# Changing a nanobody's interface, step by step

The target is a bacterial HTH asnC-type domain-containing protein.

Target sequence: MTLDRQDRIILEILQQDATLPVAEIAARANLSAPSCWRRIRQLREAGIIRRQVALLDAARVNLGVTVISSVTLRDKSVAGQKRFESFANERNEVQECLLLSGGRDYQLKVIVPTIKDYEHFLTSVLLDLPIVESAESNFVLREAKQTTALPLGLTSLGLQD

Starting nanobody, numbered sequentially along the chain: EVQLVESGGGVVQPGGSLRLSCAASGFTGRLGTLYWYRQAAGIERELIASISEGGITNYVDSVKGRFTISRDNSENTMYLQMNSLRAEDTGLYYCTAKILYKGLGSMRANSYWGQGTLVTVSS

Structure prediction before any mutation:
Amino acid sequence: MTLDRQDRIILEILQQDATLPVAEIAARANLSAPSCWRRIRQLREAGIIRRQVALLDAARVNLGVTVISSVTLRDKSVAGQKRFESFANERNEVQECLLLSGGRDYQLKVIVPTIKDYEHFLTSVLLDLPIVESAESNFVLREAKQTTALPLGLTSLGLQD
Amino acid sequence: EVQLVESGGGVVQPGGSLRLSCAASGFTGRLGTLYWYRQAAGIERELIASISEGGITNYVDSVKGRFTISRDNSENTMYLQMNSLRAEDTGLYYCTAKILYKGLGSMRANSYWGQGTLVTVSS
Repeated sequence: MTLDRQDRIILEILQQDATLPVAEIAARANLSAPSCWRRIRQLREAGIIRRQVALLDAARVNLGVTVISSVTLRDKSVAGQKRFESFANERNEVQECLLLSGGRDYQLKVIVPTIKDYEHFLTSVLLDLPIVESAESNFVLREAKQTTALPLGLTSLGLQD
Repeated sequence: EVQLVESGGGVVQPGGSLRLSCAASGFTGRLGTLYWYRQAAGIERELIASISEGGITNYVDSVKGRFTISRDNSENTMYLQMNSLRAEDTGLYYCTAKILYKGLGSMRANSYWGQGTLVTVSS
């Protein structure tokens, strides 16, 4: 699927506010409403728009503690990696699990209500895994920036029309 | 320096008993989950028992009902009571521990290993 300038405008709008009526998106992109609707459907079918969800304020839902944990595994083989990633995927408090290049193996982003809840996760869940050699956990003091919007302006996307 | 020192290994006849100890010292953190591993000649180490900080135990099937893991948090010492010993229990027994360190705004944990204590079951 080749994306044009109008597709890029639609994507930029949707990344800021996906609740806008299609007619309003169309007006901003200089499209008719039916044409805009068709383009959005095509973007969704192509998997460019993966899903649409609400973003919640974690503090207002009593998830007040975010932790970045750097994890080193004893078993760095593919089998060890799959076991660790399966663990991470099963835990809802684990929001991100990233395999890193360099000297560390994984970085986790964990969200819990309290510091005591994180200590329990660390000691009773993460460190209970025999494949975990070490973990260093740092509490996030402030999220100075958090965004889901991809920087489409850094690409050649939509310059071909 | 963190040290884990195993003791209590020896030679015993089949059906006999031994009690292994693992004493942890040289740290300022909190002693987390403790594990016993064993290694028979020519075989990779296997996890045989674990005990969490709260006392929850797990065992591999081959030792279940015969071995009992316990810990004394006041002495930073773990024990493995081995009953009804068999020839296939022969090997080098290692303890390992995860130690938790809490800082201002951080928590860190590392694994440490002992040197092992030899258990020989022979008639």

All structures and binding outcomes here are computational predictions, and none has been measured.

## Step 1. Position 98

The first change is tyrosine in place of Lys98, a CDR3 residue that rests against target Leu127 and hydrogen-bonds to the target backbone at Leu127, Leu129 and Val132. The predicted binding outlook is neutral, so the starting design remains the incumbent, the best so far.

Tyrosine lies against target Leu127 and Val132 and still bonds to Leu129 and Val132, but its bond to Leu127 goes, as do the binder's bonds to target Asp128. Added packing may offset the lost bonds.

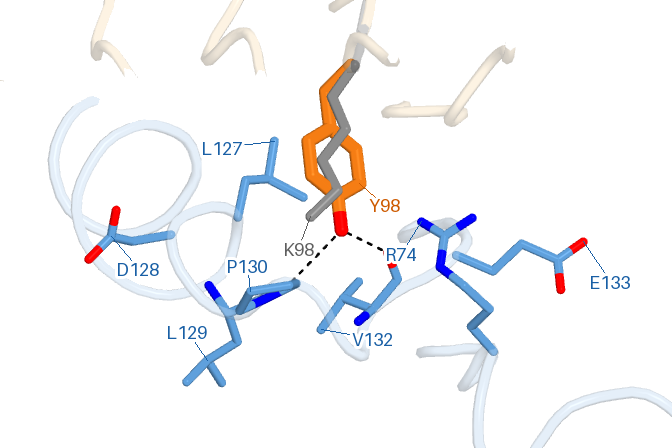
Tyrosine (orange) replaces Lys98 (gray) near target Leu127, Leu129 and Val132 (blue). Each close-up shows one of several predicted models, with close polar atoms joined by dashes; the text counts only contacts that most of the models share.

## Step 2. Positions 30, 105 and 106

This step puts aspartate in place of Arg30 in CDR1, with glutamine in place of Gly105 and arginine in place of Ser106 in CDR3. Arg30 forms a salt bridge with target Glu119, Gly105 pairs backbones with target Phe139, and Ser106 only grazes that strand. Introducing these changes decreases predicted affinity, and they are dropped.

No reliable bound structure emerges. Aspartate might repel target Glu119, but no change can be blamed individually.

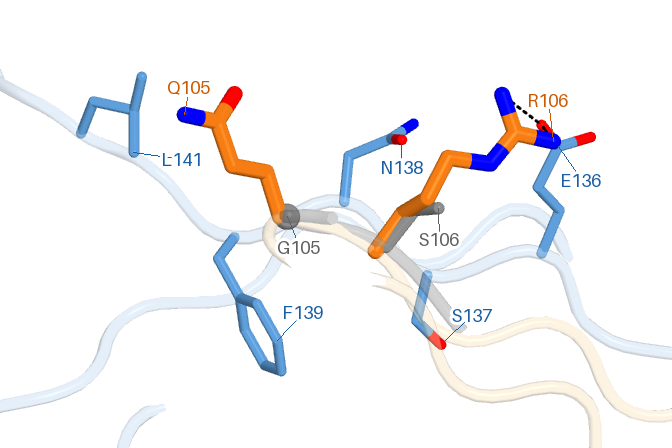
Glutamine replaces Gly105 and arginine replaces Ser106 near target Ser137, Asn138 and Phe139.

## Step 3. Position 109

Next comes valine in place of Ala109, which touches target Leu127 and pairs its CDR3 backbone with target Ala135. With valine, the binder is predicted to outperform the incumbent, and the change is kept.

Valine preserves both contacts and also reaches target Leu122. Fuller hydrophobic packing probably outweighs a lost bond between binder Tyr35 and target Asp128.

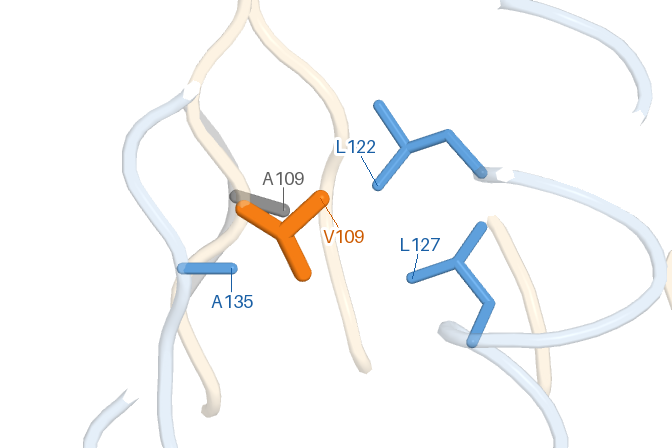
Valine replaces Ala109 beside target Leu122, Leu127 and Ala135.

## Step 4. Position 111

This change is arginine in place of Ser111 in CDR3. Serine nestles against target Glu133, bonding to its backbone through both hydroxyl and main chain. The change weakens predicted affinity and is discarded.

Arginine keeps the main-chain pairing but bonds its side chain to the backbone of target Leu127. Binder Thr33 and Tyr35 lose contacts nearby, suggesting that the long side chain crowds them.

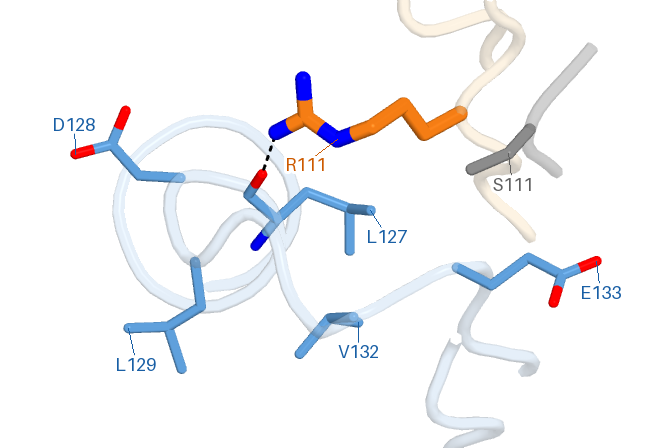
Arginine replaces Ser111 near target Leu127 and Glu133.

## Step 5. Positions 35, 109 and 111

The binder takes phenylalanine in place of Tyr35, leucine in place of Val109 and glycine in place of Ser111. Tyr35, in CDR1, touches target Pro130 and bonds to the backbone of target Leu127. Val109 meets target Leu122 and Leu127, and Ser111 holds target Glu133. Together the changes render the modelled binder far less sticky, so the incumbent stays.

Leucine adds packing against target Ala135, and new bonds appear elsewhere, but the hydroxyl bonds from positions 35 and 111 vanish. Their loss is a plausible cause, though leucine's bulk may contribute.

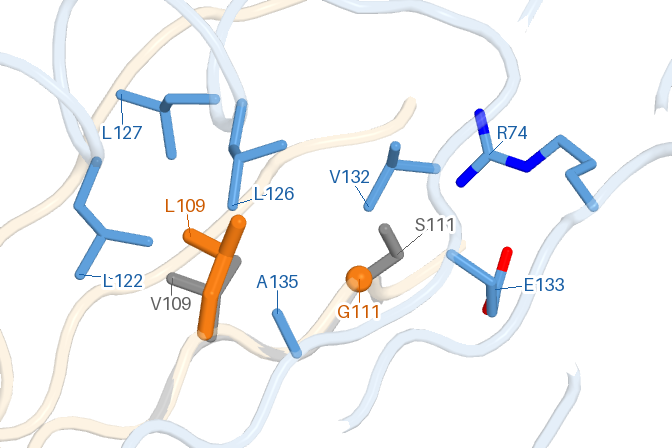
Leucine replaces Val109 and glycine replaces Ser111 near target Leu122, Glu133 and Ala135.

## Step 6. Positions 98, 100 and 111

CDR3 receives glycine in place of Lys98, isoleucine in place of Leu100 and threonine in place of Ser111. On the target, the old residues engage the backbone around Leu129, Leu122's side chain and Glu133, respectively. The predicted binding outlook is strongly negative, and nothing is kept.

Threonine adds bonds to target Arg74 and Val132, but glycine makes no lasting contact, isoleucine shifts to target Thr123, and packing against target Pro130 disappears. Losing the lysine may loosen this whole patch, although its effect is not isolated.

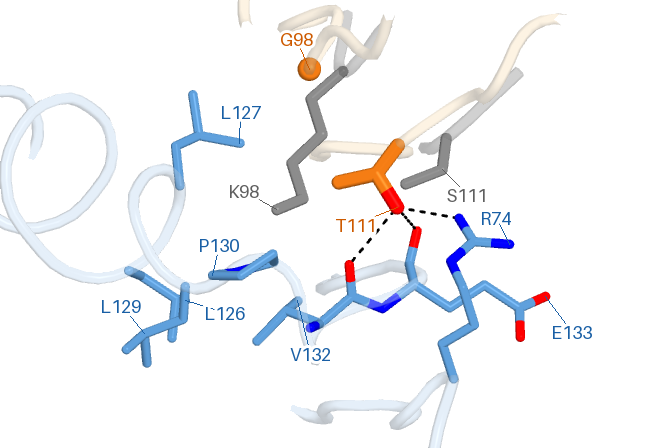
Threonine replaces Ser111 and glycine replaces Lys98 near target Arg74, Leu127 and Glu133.

## Step 7. Position 109

Here the change is isoleucine in place of Val109, which sits against target Leu122 and Leu127. Introducing it leaves predicted affinity about the same, so valine stays.

Isoleucine makes the same contacts, and its extra carbon apparently finds little more to bury.

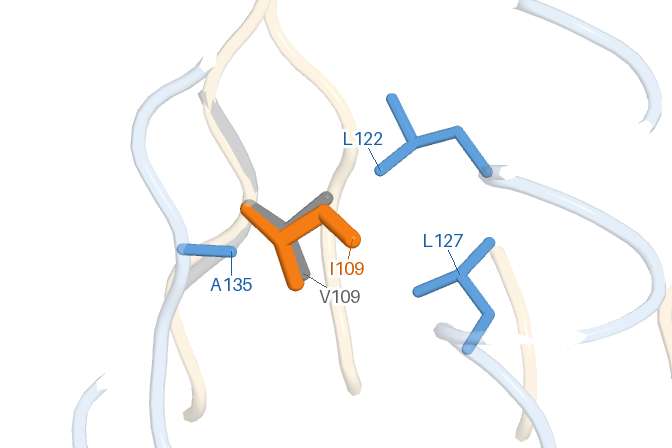
Isoleucine replaces Val109 beside target Leu122 and Leu127.

## Step 8. Position 33

CDR1 takes phenylalanine in place of Thr33, which hydrogen-bonds to target Asp128. With phenylalanine, the binder is predicted to underperform the incumbent, so threonine remains.

The ring lies against target Leu127 and Asp128 but cannot supply the bond. Covering a carboxylate while removing its polar partner is probably unfavorable.

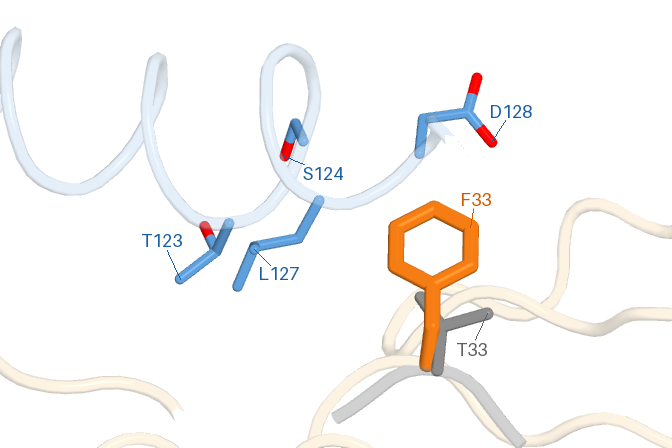
Phenylalanine replaces Thr33 near target Leu127 and Asp128.

## Step 9. Position 107

This step puts tryptophan in place of Met107, a CDR3 residue that contacts target Tyr118, Glu119, Leu122 and Phe139 and pairs backbones with target Ser137. The change improves predicted affinity and joins Val109 in the incumbent.

Tryptophan trades target Leu122 for Ile115 and keeps the rest. Binder Ser106 and Arg108 now engage target Glu136, while Gly105 loses its backbone bond. The broad ring likely fills the space between target helix and strand more fully.

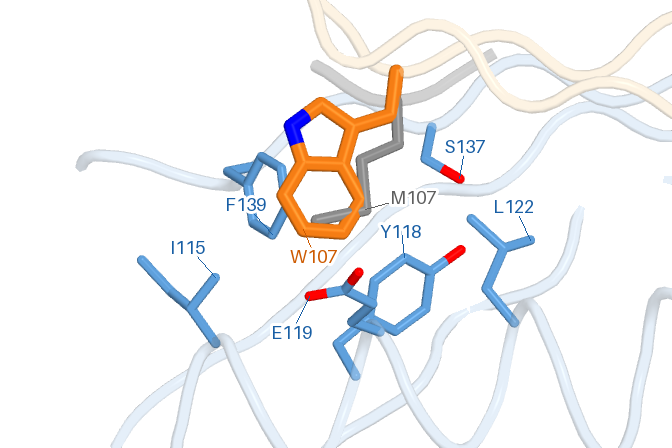
Tryptophan replaces Met107 among target Ile115, Tyr118 and Phe139.

## Step 10. Positions 56, 107 and 109

The changes are threonine in place of Ile56, methionine in place of Trp107 and alanine in place of Val109. Ile56, in CDR2, has no stable contact, whereas Trp107 reaches target Ile115 and Val109 reaches target Leu122. The binder is computed to be less sticky, and the incumbent holds.

Threonine also stays clear of the target. The other changes undo earlier gains and give up those two contacts, which probably explains the decline.

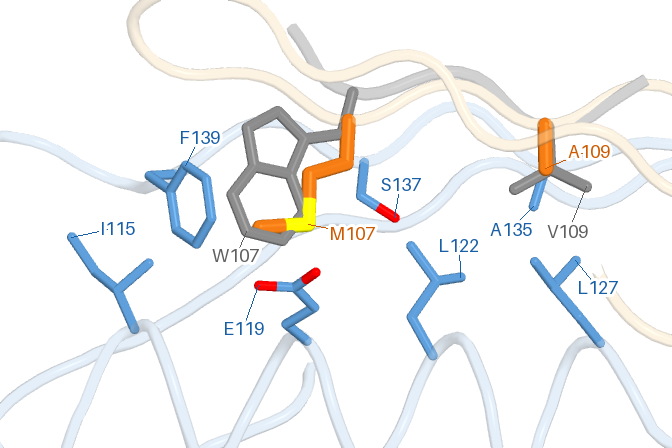
Methionine replaces Trp107 and alanine replaces Val109 near target Ile115, Leu122 and Phe139.

## Step 11. Positions 32, 109 and 110

Now come leucine in place of Gly32, alanine in place of Val109 and aspartate in place of Asn110. Gly32, in CDR1, has no lasting contact, Val109 touches target Leu122 and Leu127, and Asn110 skims target Glu133 and Ser134. The predicted binding outlook is positive, and all three enter the incumbent.

Leucine settles against target Thr123 and Leu127, alanine gives up target Leu122, and aspartate remains peripheral. The new helix packing may compensate for the smaller alanine, but the credit cannot be divided.

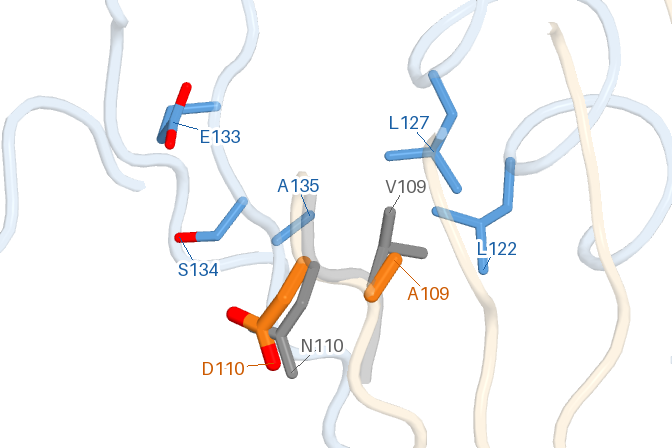
Alanine replaces Val109 and aspartate replaces Asn110 near target Leu127, Ser134 and Ala135.

## Step 12. Positions 107, 109 and 111

CDR3 takes methionine in place of Trp107, valine in place of Ala109 and alanine in place of Ser111. Trp107 spans the target patch from Ile115 to Phe139, Ala109 touches target Leu127, and Ser111 now bonds to target Arg74 as well as Glu133. Introducing these changes sharply decreases predicted affinity, and they are dropped.

Methionine misses target Ile115, valine meets target Leu122 and Leu126 instead of Leu127, and serine's hydroxyl bonds disappear. Binder Leu32 and Leu100 also lose helix contacts, so several losses probably add up.

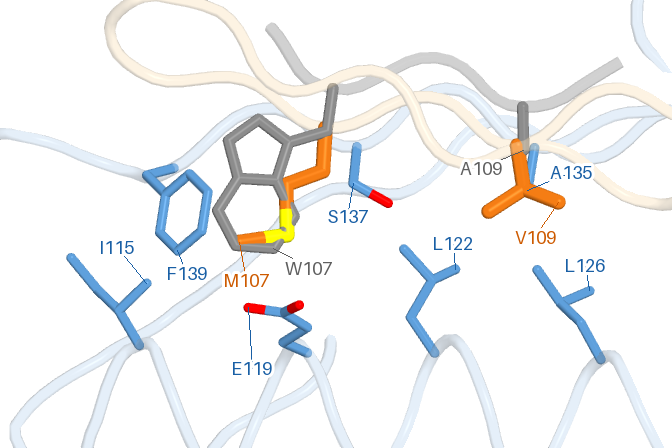
Methionine replaces Trp107 and valine replaces Ala109 near target Ile115, Leu122 and Leu126.

## Step 13. Positions 98, 100 and 108

This step brings arginine in place of Lys98, isoleucine in place of Leu100 and glutamine in place of Arg108. Lys98 grips the target backbone around Leu129, Leu100 touches target Leu122, and Arg108 forms a salt bridge with target Glu136, though close to target Arg104. With these changes, the binder is expected to underperform the incumbent, which stays.

Arg98 adds a backbone bond but loses packing and approaches the positive target Arg74. Isoleucine moves to target Thr123, and glutamine forfeits the salt bridge. Any of these could contribute.

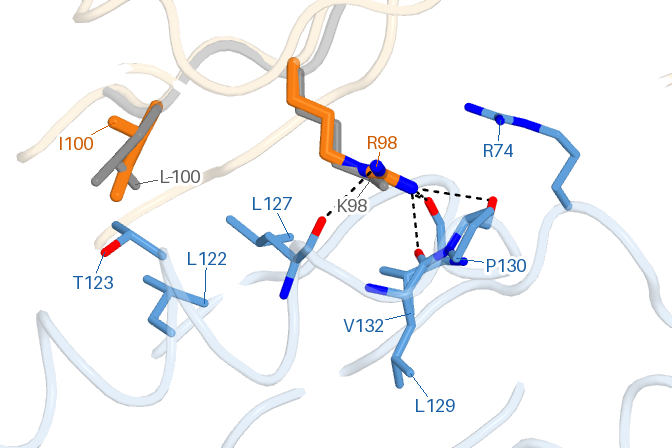
Arginine replaces Lys98 and isoleucine replaces Leu100 near target Arg74, Leu122 and Thr123.

## Step 14. Positions 98, 107 and 110

The changes are glycine in place of Lys98, asparagine in place of Trp107 and lysine in place of Asp110. Lys98 holds the target loop, Trp107 covers the patch around target Tyr118, and Asp110 brushes target Glu133 and Ser134. The combination greatly weakens predicted affinity and is discarded.

The complex cannot be modelled reliably. Removing two well-connected side chains at once is a likely reason.

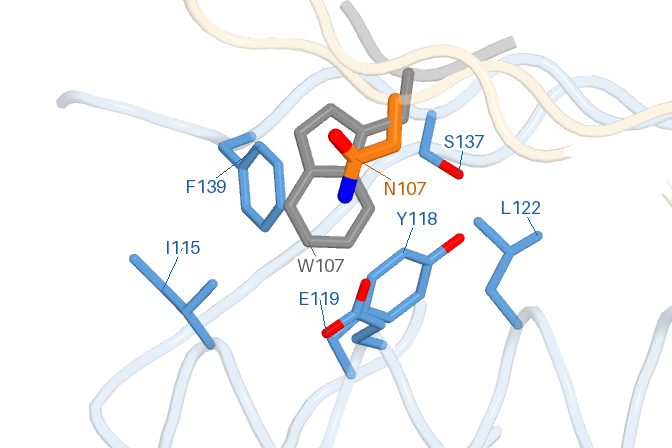
Asparagine replaces Trp107 near target Ile115, Tyr118 and Phe139.

## Step 15. Position 111

Next is tyrosine in place of Ser111, whose hydroxyl bonds to target Arg74 and the backbone of target Glu133. Tyrosine renders the modelled binder far less sticky, so serine stays.

The ring leans on both residues and the main-chain pairing survives, but the side-chain bonds go. As step 4 also suggests, this site seems to suit a small polar residue.

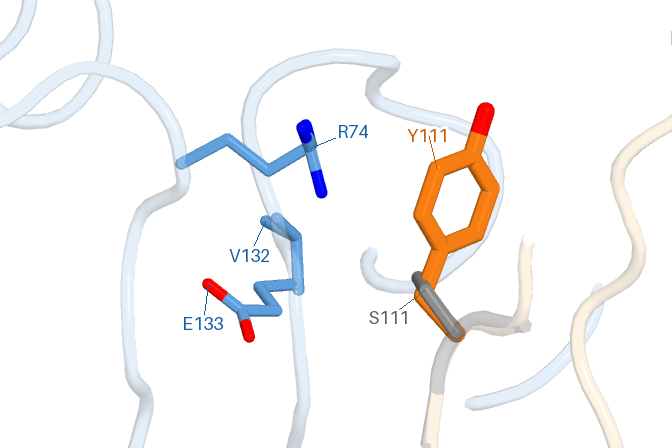
Tyrosine replaces Ser111 beside target Arg74 and Glu133.

## Step 16. Position 58

CDR2 receives threonine in place of Asn58, which has no persistent target contact. The predicted binding outlook is neutral, and the incumbent stands.

Threonine makes no stable contact either, which likely explains the tie.

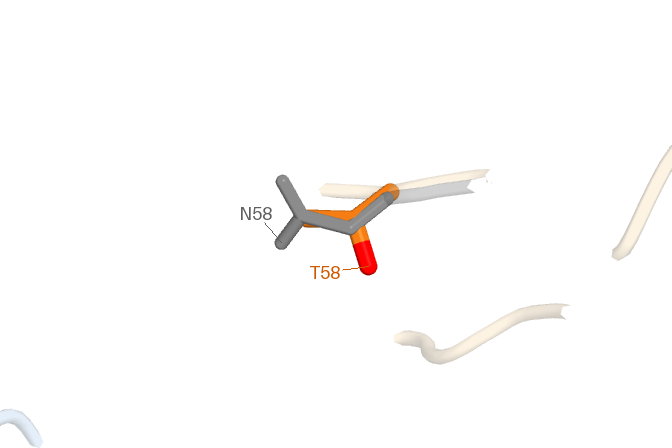
Threonine replaces Asn58, with no target residue near enough to show.

## Step 17. Position 105

This change is tyrosine in place of Gly105, which now only grazes target Asn138. Introducing it leaves predicted affinity essentially unchanged, so glycine remains.

Tyrosine merely skims the same residue, so its ring presumably adds little buried surface.

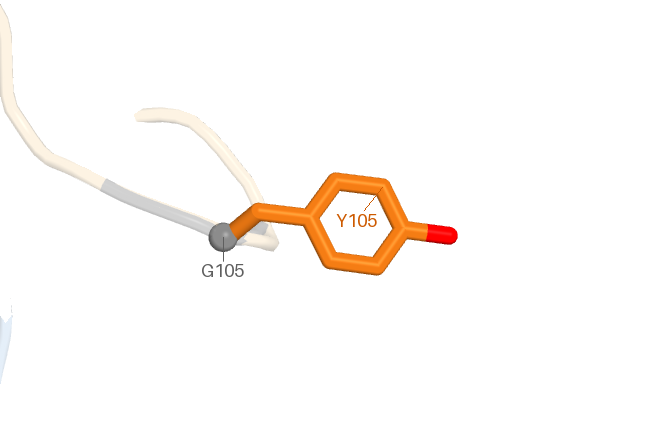
Tyrosine replaces Gly105, with no target residue near enough to show.

## The resulting design

The best design is the incumbent from step 11: EVQLVESGGGVVQPGGSLRLSCAASGFTGRLLTLYWYRQAAGIERELIASISEGGITNYVDSVKGRFTISRDNSENTMYLQMNSLRAEDTGLYYCTAKILYKGLGSWRADSYWGQGTLVTVSS

It differs from the start by Leu32, Trp107 and Asp110, and is predicted to bind far better, with a confidently modelled interface.

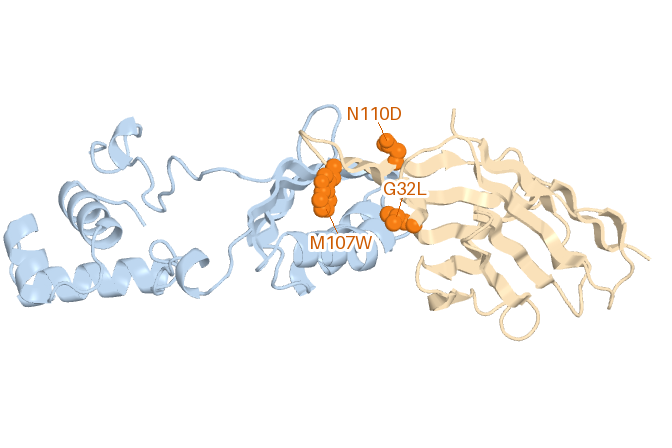
The final complex shows the target in pale blue and the binder in pale orange, with changed side chains as orange spheres.

## What this target wants

The predictions favor a CDR3 whose backbone at positions 107, 109 and 111 pairs with the target strand at Ser137, Ala135 and Glu133, while hydrophobic side chains cover the neighboring helix. Tryptophan suits position 107, and the best design has leucines at 32 and 100, though neither is tested alone. At 109, valine or isoleucine helps in the starting context, while alanine serves alongside Leu32, Trp107 and Asp110.

The favored polar residues are Ser111 beside target Arg74 and Glu133, Thr33 facing target Asp128, and a long hydrogen-bond donor at 98, either lysine or tyrosine. In the best model, binder Arg30 and Lys102 complement target Glu119, and binder Arg108 complements target Glu136.

The predictions argue against bulky residues at 111, phenylalanine at 33 and, less certainly, combinations that strip the side chain from 98, shrink 107 or break the salt bridges.